The starting design is an 82-residue, three-helix minibinder directed at a STAS/SEC14 domain-containing protein from Hymenobacter. All structures and effects on binding described here come from computation, not measurement.

Target sequence: MTIISPSASEKHAFCQVEYDARNHWLRATWQGFVNPQQALQSIVSHLDLLSSPIAPLFLNDNSRVLNPWFDSLTWLRYVWESTNTPPPPCVAHVMQPGASANVGDLDTGWTSNAGTDLQLFESVCEAEEWLHTCQHGLR

Starting binder sequence: SRYFRIIDELYEELYELLDQLDEEEEEKFLKAREEFMKEYEKEIKKVGGDEKKREKAYIKFAKKLVEAAKRYLKEQEEREGQ

Backbone model:
């Protein structure tokens, strides 16, 4: 039976951060027309998890973001810098649809100095496959 | 910043409008969004690295979203009221 839920809007700004116990990585999921105020509120509400050294792998999923120019990496960088938290050694960033025109605008310049291997993907599946290789490499 | 405030206000209006669309009008809205995305990408390529012009292009995109949502809500209301 198909569930119809007009009030469960995929268009509203959404960010969820959780620990993926099956894969042993953190997952941030961004969705909708993300606006600056909601992005900040979402980051603050998940600050304890984002600033915890619980896992060396991070999946930053923007595949359901609807506005063409959202860079959740800037917000995550802000958290790590402001809490003096080392960024995860491996970060898989899943781009929003159509982001190829804006790749140069992604805030990635900090990654080399932080010791972070950041890779960009067009799908969650490819990102998770890569994170598994990182996981095995870290042993 | 003033740019973030403008975007926040446009998207807050957008969310209120989108909450009122039924599934039919929502589908039309999402298709219109695809066309606005293409227009935005063409404008960004023309503008290059000029930050102020890039911000204006994005504000234009957000305004088009609000305008489209208003249009489809009006069409939905007309359909429902006969």
């Amino acid at each position: 039976m198909t569930i119809i839920s007009p009030s469960a809007s995929e268009k509203h700004a959404f960010c969820q951060v959780e620990y993926d116990a099956r894969n042993h990585w953190l997952r941030a999921t961004w969705q909708g027309f993300v606006n600056p105020q909601q992005a900040l509120q979402s980051i603050v509400s998940h600050l304890d998890l984002l600033s915890s050294p619980i896992a060396p792998l991070f999946l930053n999923d923007n595949s359901r973001v609807l506005n063409p120019w959202f860079d959740s990496l800037t917000w995550l960088r802000y958290v790590w810098e402001s809490t003096n938290t080392p960024p995860p050694p491996c970060v898989a960033h899943v781009m929003q649809p159509g982001a190829s025109a804006n790749v140069g605008d992604l805030d990635t310049g900090w990654t080399s100095n932080a010791g972070t291997d950041l890779q960009l993907f067009e799908s969650v599946c490819e990102a998770e496959e890569w994170l598994h290789t990182c996981q095995h490499g870290l042993r | 910043s003033r740019y973030f405030r403008i975007i926040d206000e446009l998207y807050e209006e957008l969310y209120e409008l989108l909450d009122q669309l039924d599934e039919e009008e929502e589908e039309k809205f999402l298709k219109a969004r695809e066309e606005f995305m293409k227009e935005y990408e063409k404008e960004i390529k023309k503008v290059g690295g000029d930050e102020k012009k890039r911000e204006k292009a994005y504000i234009k995109f957000a305004k088009k979203l609000v305008e489209a949502a208003k249009r489809y809500l009006k069409e939905q209301e007309e359909r429902e009221g006969q």

All three binder helices converge on target Phe33, surrounding it with Tyr11, Leu14, Leu18, Phe29, Arg33 and Leu65. Along helix 1, binder Phe4 and Ile7 rest on target Pro36, while binder Asp8 and Tyr15 hydrogen-bond to target Asn35. Helices 2 and 3 cover the target loop from Leu66 to Trp69. Salt bridges join binder Glu26 to target Lys11 and binder Arg54 to target Asp105.

## Trial 1: Y11S

With Y11S, predicted binding is greatly reduced relative to the starting design. Binder Tyr11, on helix 1, spans target Phe33, Val34, Asn35 and Asn67. Serine reaches only Phe33, and the binder adopts a different pose, suggesting that the large ring helps set its orientation.

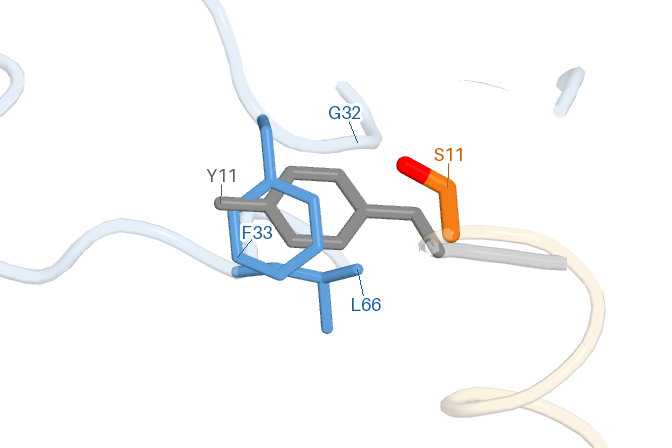
Y11S near target Gly32, Phe33 and Leu66, with the old binder superposed on the new pose (old side chain gray, new one orange, target residues blue). Throughout, dashed lines are the polar contacts of just the one model drawn; only those that persist from model to model count as bonds in the text.

## Trial 2: Y15Q

The Y15Q variant ranks lower than the starting design. On helix 1, binder Tyr15 lies against target Lys11 and His12 and hydrogen-bonds to Asn35 and the Phe33 backbone. Glutamine, though polar, holds no lasting contact, perhaps for lack of reach and rigidity. The hydrogen bonds from binder Asp8 to target Asn35 and from binder Asp19 to target His12 also disappear.

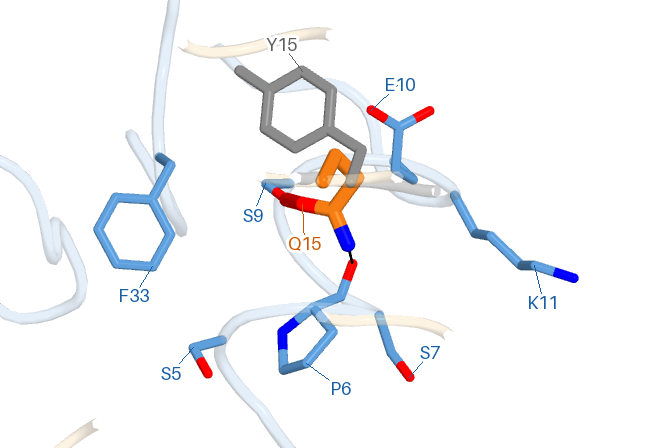
Y15Q, with target residues including Pro6, Glu10, Lys11 and Phe33.

## Trial 3: E26D

With E26D, the design is predicted to bind better, and the swap is carried forward. The shorter acid on helix 2 keeps the salt bridge to target Lys11 but no longer packs against it, a role that binder Leu30 takes up. Binder Tyr11 loses its contact with target Val34. Aspartate may hold the lysine where its hydrocarbon stem can meet the leucine.

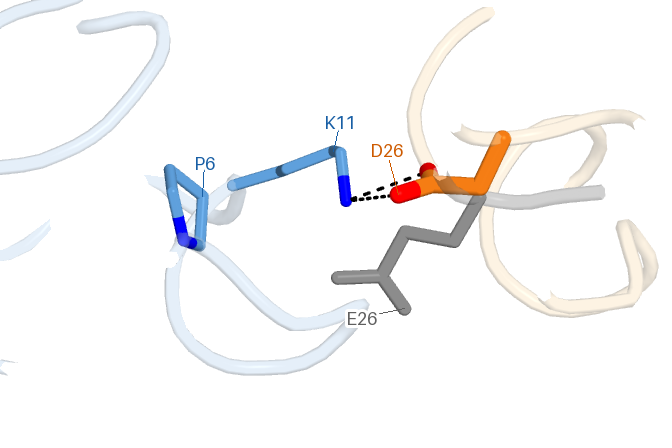
E26D beside target Pro6 and Lys11.

## Trial 4: Y15M

Y15M ranks far lower than the best design so far. Methionine still touches target His12 and Phe33, but has no hydroxyl to bond with Asn35 or the Phe33 backbone. Binder Tyr11 also loses a hydrogen bond to target Asn67, and binder Leu30 leaves target Lys11. Nonpolar contact alone appears insufficient here.

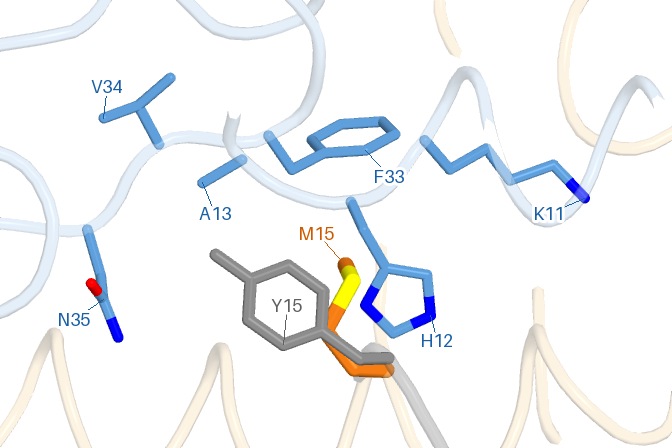
Y15M, with target residues including His12, Phe33 and Asn35.

## Trial 5: E41N+Y58Q

E41N+Y58Q improves predicted binding, and both swaps join E26D in the best design so far. On helix 2, binder Glu41 only grazes target Pro68 and Gly98, whereas the new amide hydrogen-bonds to target Asn102. On helix 3, binder Gln58 stays against target Trp69 but gives up the tyrosine's hydrogen bond to target Asn67. The new bond may outweigh that loss, although neither swap is tested alone.

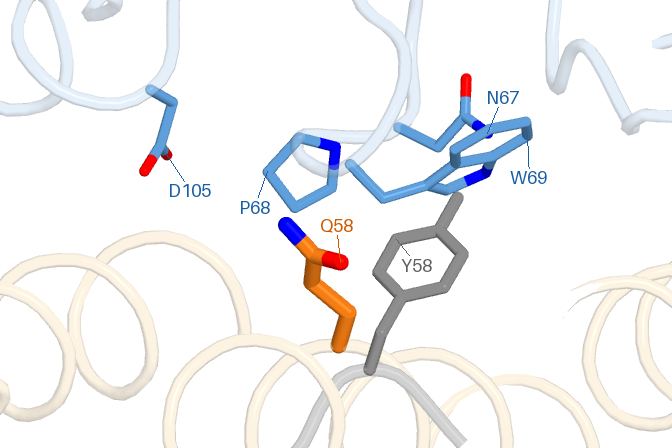
Y58Q with target Asn67, Pro68, Trp69 and Asp105.

## Trial 6: R33E+F61Y

The R33E+F61Y variant is predicted to bind much worse. Beforehand, binder Arg33 on helix 2 lies along target Phe33 and Leu66 and donates a hydrogen bond to the Leu66 backbone, while binder Phe61 on helix 3 covers target Asn67 and Pro68. Glutamate cannot donate that bond, and tyrosine adds a hydroxyl that may fit poorly. The variant cannot be placed reliably, so both explanations are tentative.

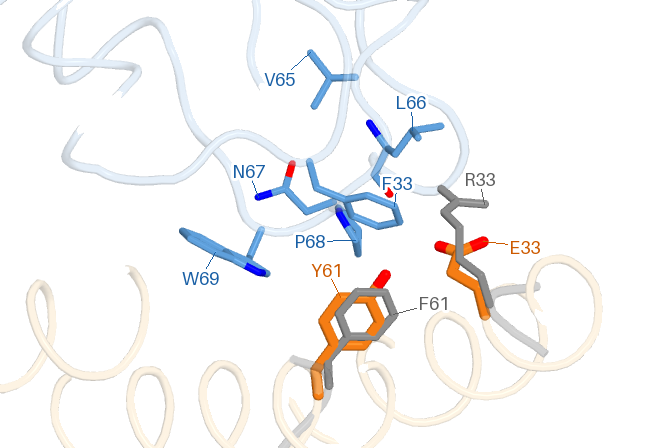
R33E+F61Y with target Phe33 and the loop from Val65 to Trp69.

## Trial 7: D19L

D19L sharply reduces predicted binding. Binder Asp19, on helix 1, hydrogen-bonds to target His12, whereas leucine finds no stable partner, so the site seems to call for a polar group. Farther away, binder Asn41 loses its bond to target Asn102 and binder Phe61 leaves target Asn67, though binder Asp8 gains packing against target Asn35.

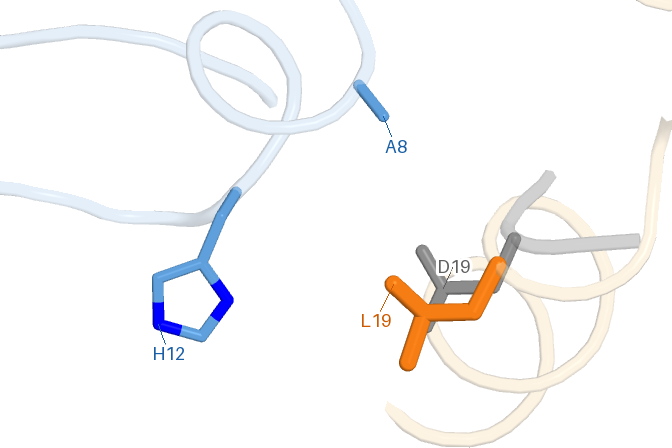
D19L beside target Ala8 and His12.

## Trial 8: L14K+R54F

L14K+R54F ranks far below the best design so far. Binder Leu14 on helix 1 contacts target Phe33, and binder Arg54 on helix 3 contacts target Asp105. The variant's binding geometry is uncertain. A charge beside the aromatic ring, the loss of a positive charge near the aspartate, or both could be responsible.

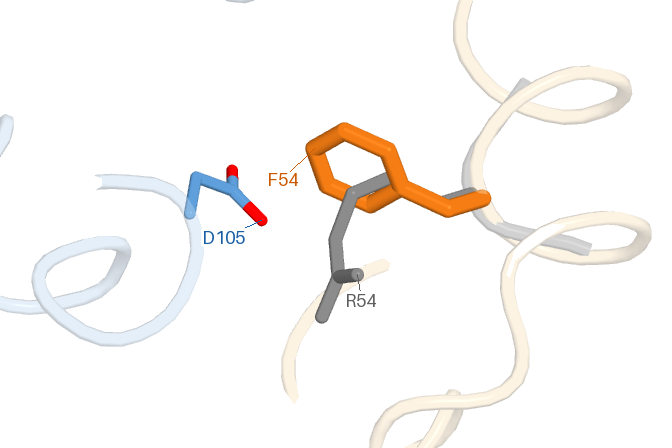
R54F near target Asp105, with the variant superposed on the earlier design's pose.

## Trial 9: F4M+N41G

After F4M+N41G, predicted binding is much reduced. On helix 1, binder Phe4 touches target Pro36 and Trp75, but methionine keeps only Pro36. Binder Gly41 has no side chain to bond with target Asn102 and may also loosen helix 2. The two effects cannot be separated.

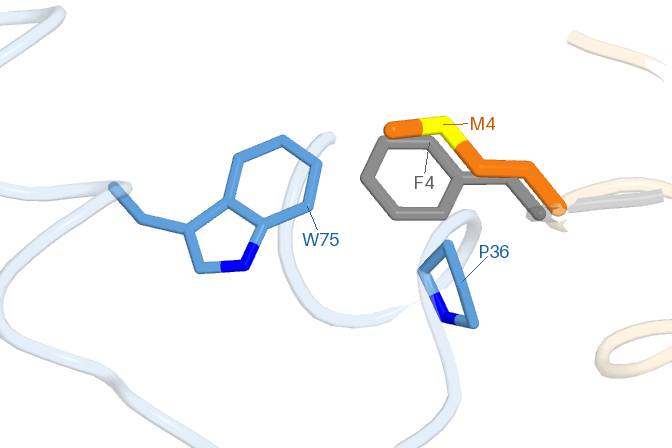
F4M with target Pro36 and Trp75.

## Trial 10: L14Y+R33M

A design carrying L14Y+R33M is predicted to bind far worse. Both original binder residues flank target Phe33, and no dependable placement emerges for the variant. Tyrosine may crowd that ring, while methionine, like glutamate earlier, cannot supply arginine's hydrogen bond to the backbone of target Leu66.

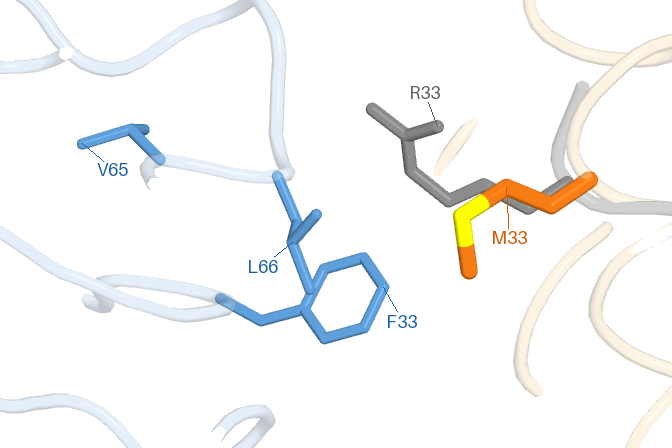
R33M near target Phe33, Val65 and Leu66, with the variant overlaid on the earlier design's pose.

## Trial 11: E23Y

E23Y leaves predicted binding essentially unchanged and is not retained. Neither glutamate nor tyrosine at this helix 2 position makes a persistent contact with the target, which probably explains why so different a side chain is tolerated.

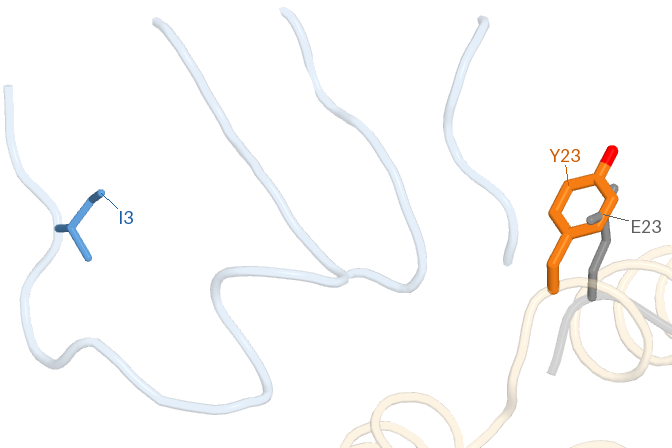
E23Y with target Ile3.

## Trial 12: Y15M+Q58M

The Y15M+Q58M pair ranks lower. Binder Met58 touches target Trp69 as glutamine does, but binder Met15 keeps only the contact with target His12 and loses both of tyrosine's hydrogen bonds. The pose shifts: binder Phe4, Ile7 and Asp8 leave target Pro36, Ile7 moves onto target Phe33, and binder Tyr11 bonds to target Gln38. This is consistent with Tyr15 holding helix 1 in register.

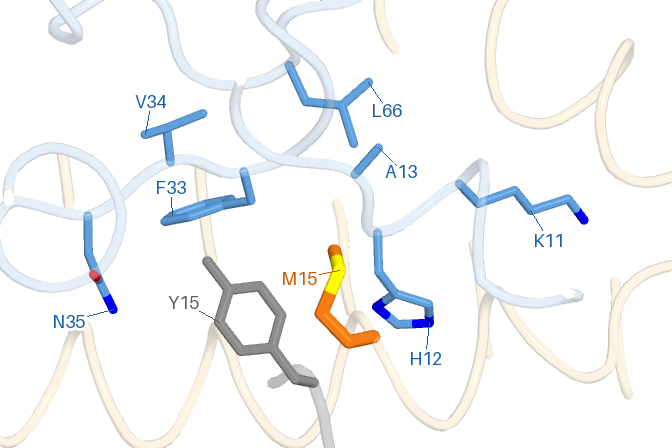
Y15M, with target residues including His12, Phe33, Asn35 and Leu66.

## Trial 13: Y3T+F29I

Predicted binding is about the same with Y3T+F29I, and neither swap is kept. Binder Tyr3 on helix 1 only brushes target Trp69, and binder Phe29 on helix 2 rests on target Phe33; neither replacement holds a contact. New contacts may compensate, as binder Phe4 meets target Trp69 and binder Arg33 bonds to the backbone of target Pro97.

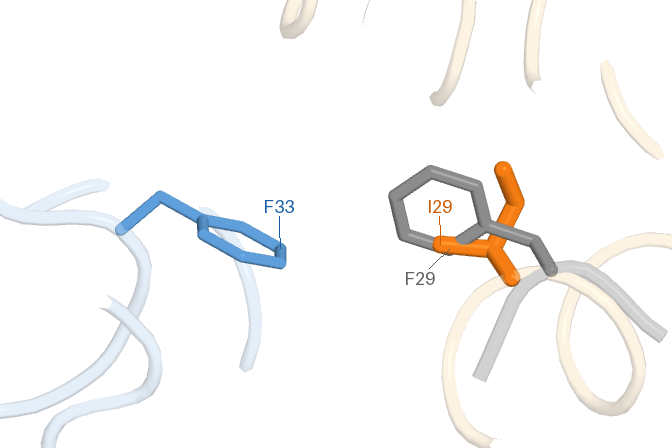
F29I beside target Phe33.

## Trial 14: F4W+F61M

F4W+F61M is predicted to bind much worse than the best design so far. Binder Trp4 retains target Pro36 and Trp75, but binder Met61 trades target Asn67 and Pro68 for Trp69, and binder Asn41 loses its bond to target Asn102. Extra packing by binder Tyr11, Met37 and Tyr40 does not make up the difference. A flat ring may suit the target loop better than methionine, though the bulkier tryptophan could also contribute.

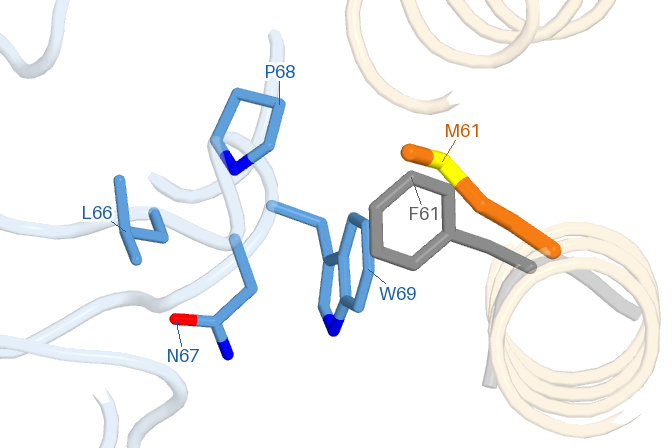
F61M with target Leu66, Asn67, Pro68 and Trp69.

## Trial 15: L14F

L14F reduces predicted binding. Binder Phe14 contacts target Phe33 as leucine does, but binder Phe29 no longer reaches it. Because that contact also vanishes in trial 13 without a net penalty, its loss is an incomplete explanation; the larger ring may crowd the pocket.

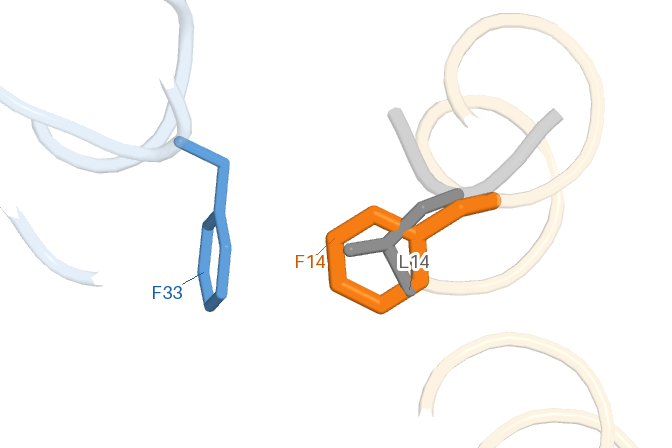
L14F beside target Phe33.

## Trial 16: Y15L+L18F

With Y15L+L18F, both on helix 1, the design ranks far lower. Binder Leu15 touches only target His12 and forms neither of tyrosine's hydrogen bonds. Binder Phe18 keeps leucine's contact with target Lys11 but exchanges Phe33 for Leu66. The binder slides, with helix 1 leaving target Pro36 and helix 2 gaining target Pro97, Gly98 and Ala101. The resemblance to trial 12 suggests a role for the missing tyrosine.

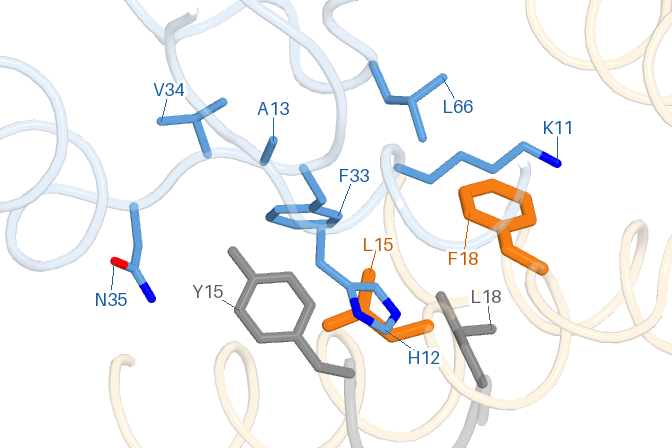
Y15L+L18F, with target residues including Lys11, His12, Phe33, Asn35 and Leu66.

## Trial 17: L18Y+L30Q

The L18Y+L30Q variant is predicted to bind worse. Binder Tyr18 preserves the contacts with target Lys11 and Phe33, but binder Gln30 loses leucine's packing against Lys11. The cost may lie in uncovering the lysine's stem, in added bulk beside Phe33, or in both.

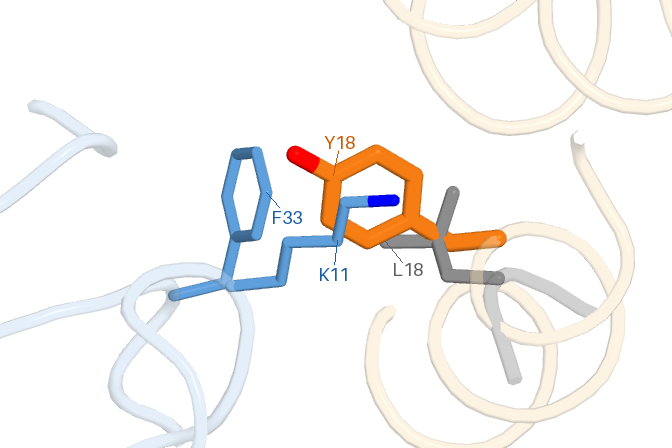
L18Y with target Lys11 and Phe33.

## Trial 18: I44T

I44T ranks about level with the best design so far and is not adopted. Binder Ile44 on helix 2 only skims target Asn102 and Asp105, and threonine keeps a faint contact with Asn102. The position seems too peripheral for this swap to matter.

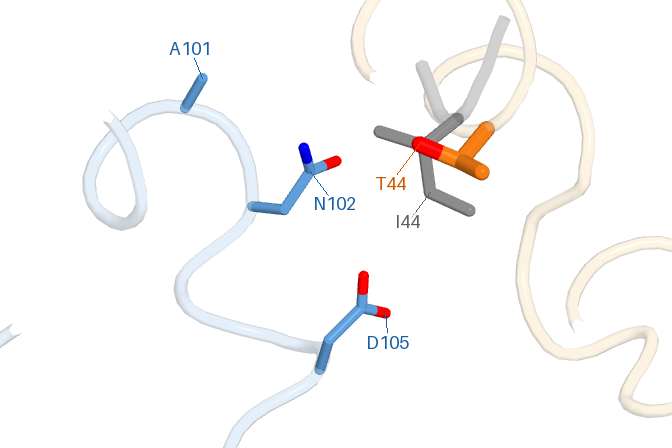
I44T near target Ala101, Asn102 and Asp105.

## Final design and target preferences

The best design overall carries E26D+E41N+Y58Q. It ranks far higher than the starting design, and its interface is predicted with confidence.

Final binder sequence: SRYFRIIDELYEELYELLDQLDEEEDEKFLKAREEFMKEYNKEIKKVGGDEKKREKAQIKFAKKLVEAAKRYLKEQEEREGQ

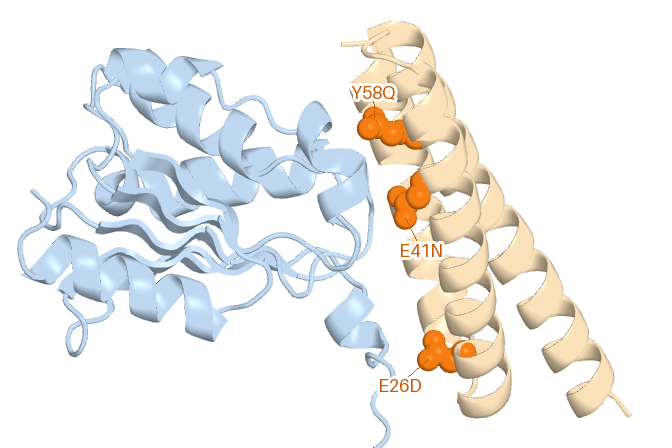
The final complex, with the target in pale blue, the binder in pale orange and the side chains changed by E26D+E41N+Y58Q as orange spheres.

The predictions favor a close-fitting, largely nonpolar pocket around target Phe33, with a large ring at binder position 11 and leucine at 14. Beside it, they favor tyrosine at binder position 15, whose hydroxyl reaches target Asn35 and the Phe33 backbone, and a hydrogen-bonding side chain such as Asp19 for target His12. Target Lys11 is best served by the short acid of binder Asp26, with Leu30 alongside. Binder Phe4 on target Pro36 and Trp75, Leu18 and Leu30 on target Lys11, Arg33, Gln58 and Phe61 along the target's Leu66 to Trp69 loop, and Asn41 at target Asn102 also appear favored, but are tested only in paired swaps.

Binder positions 23 and 44, and 3 and 29 together, tolerate the swaps tried. On these predictions, the changes to avoid are shrinking binder Tyr11, replacing Tyr15, removing the hydrogen-bonding groups at positions 19, 33 or 41, and putting bulkier or charged side chains in place of the leucines beside target Phe33.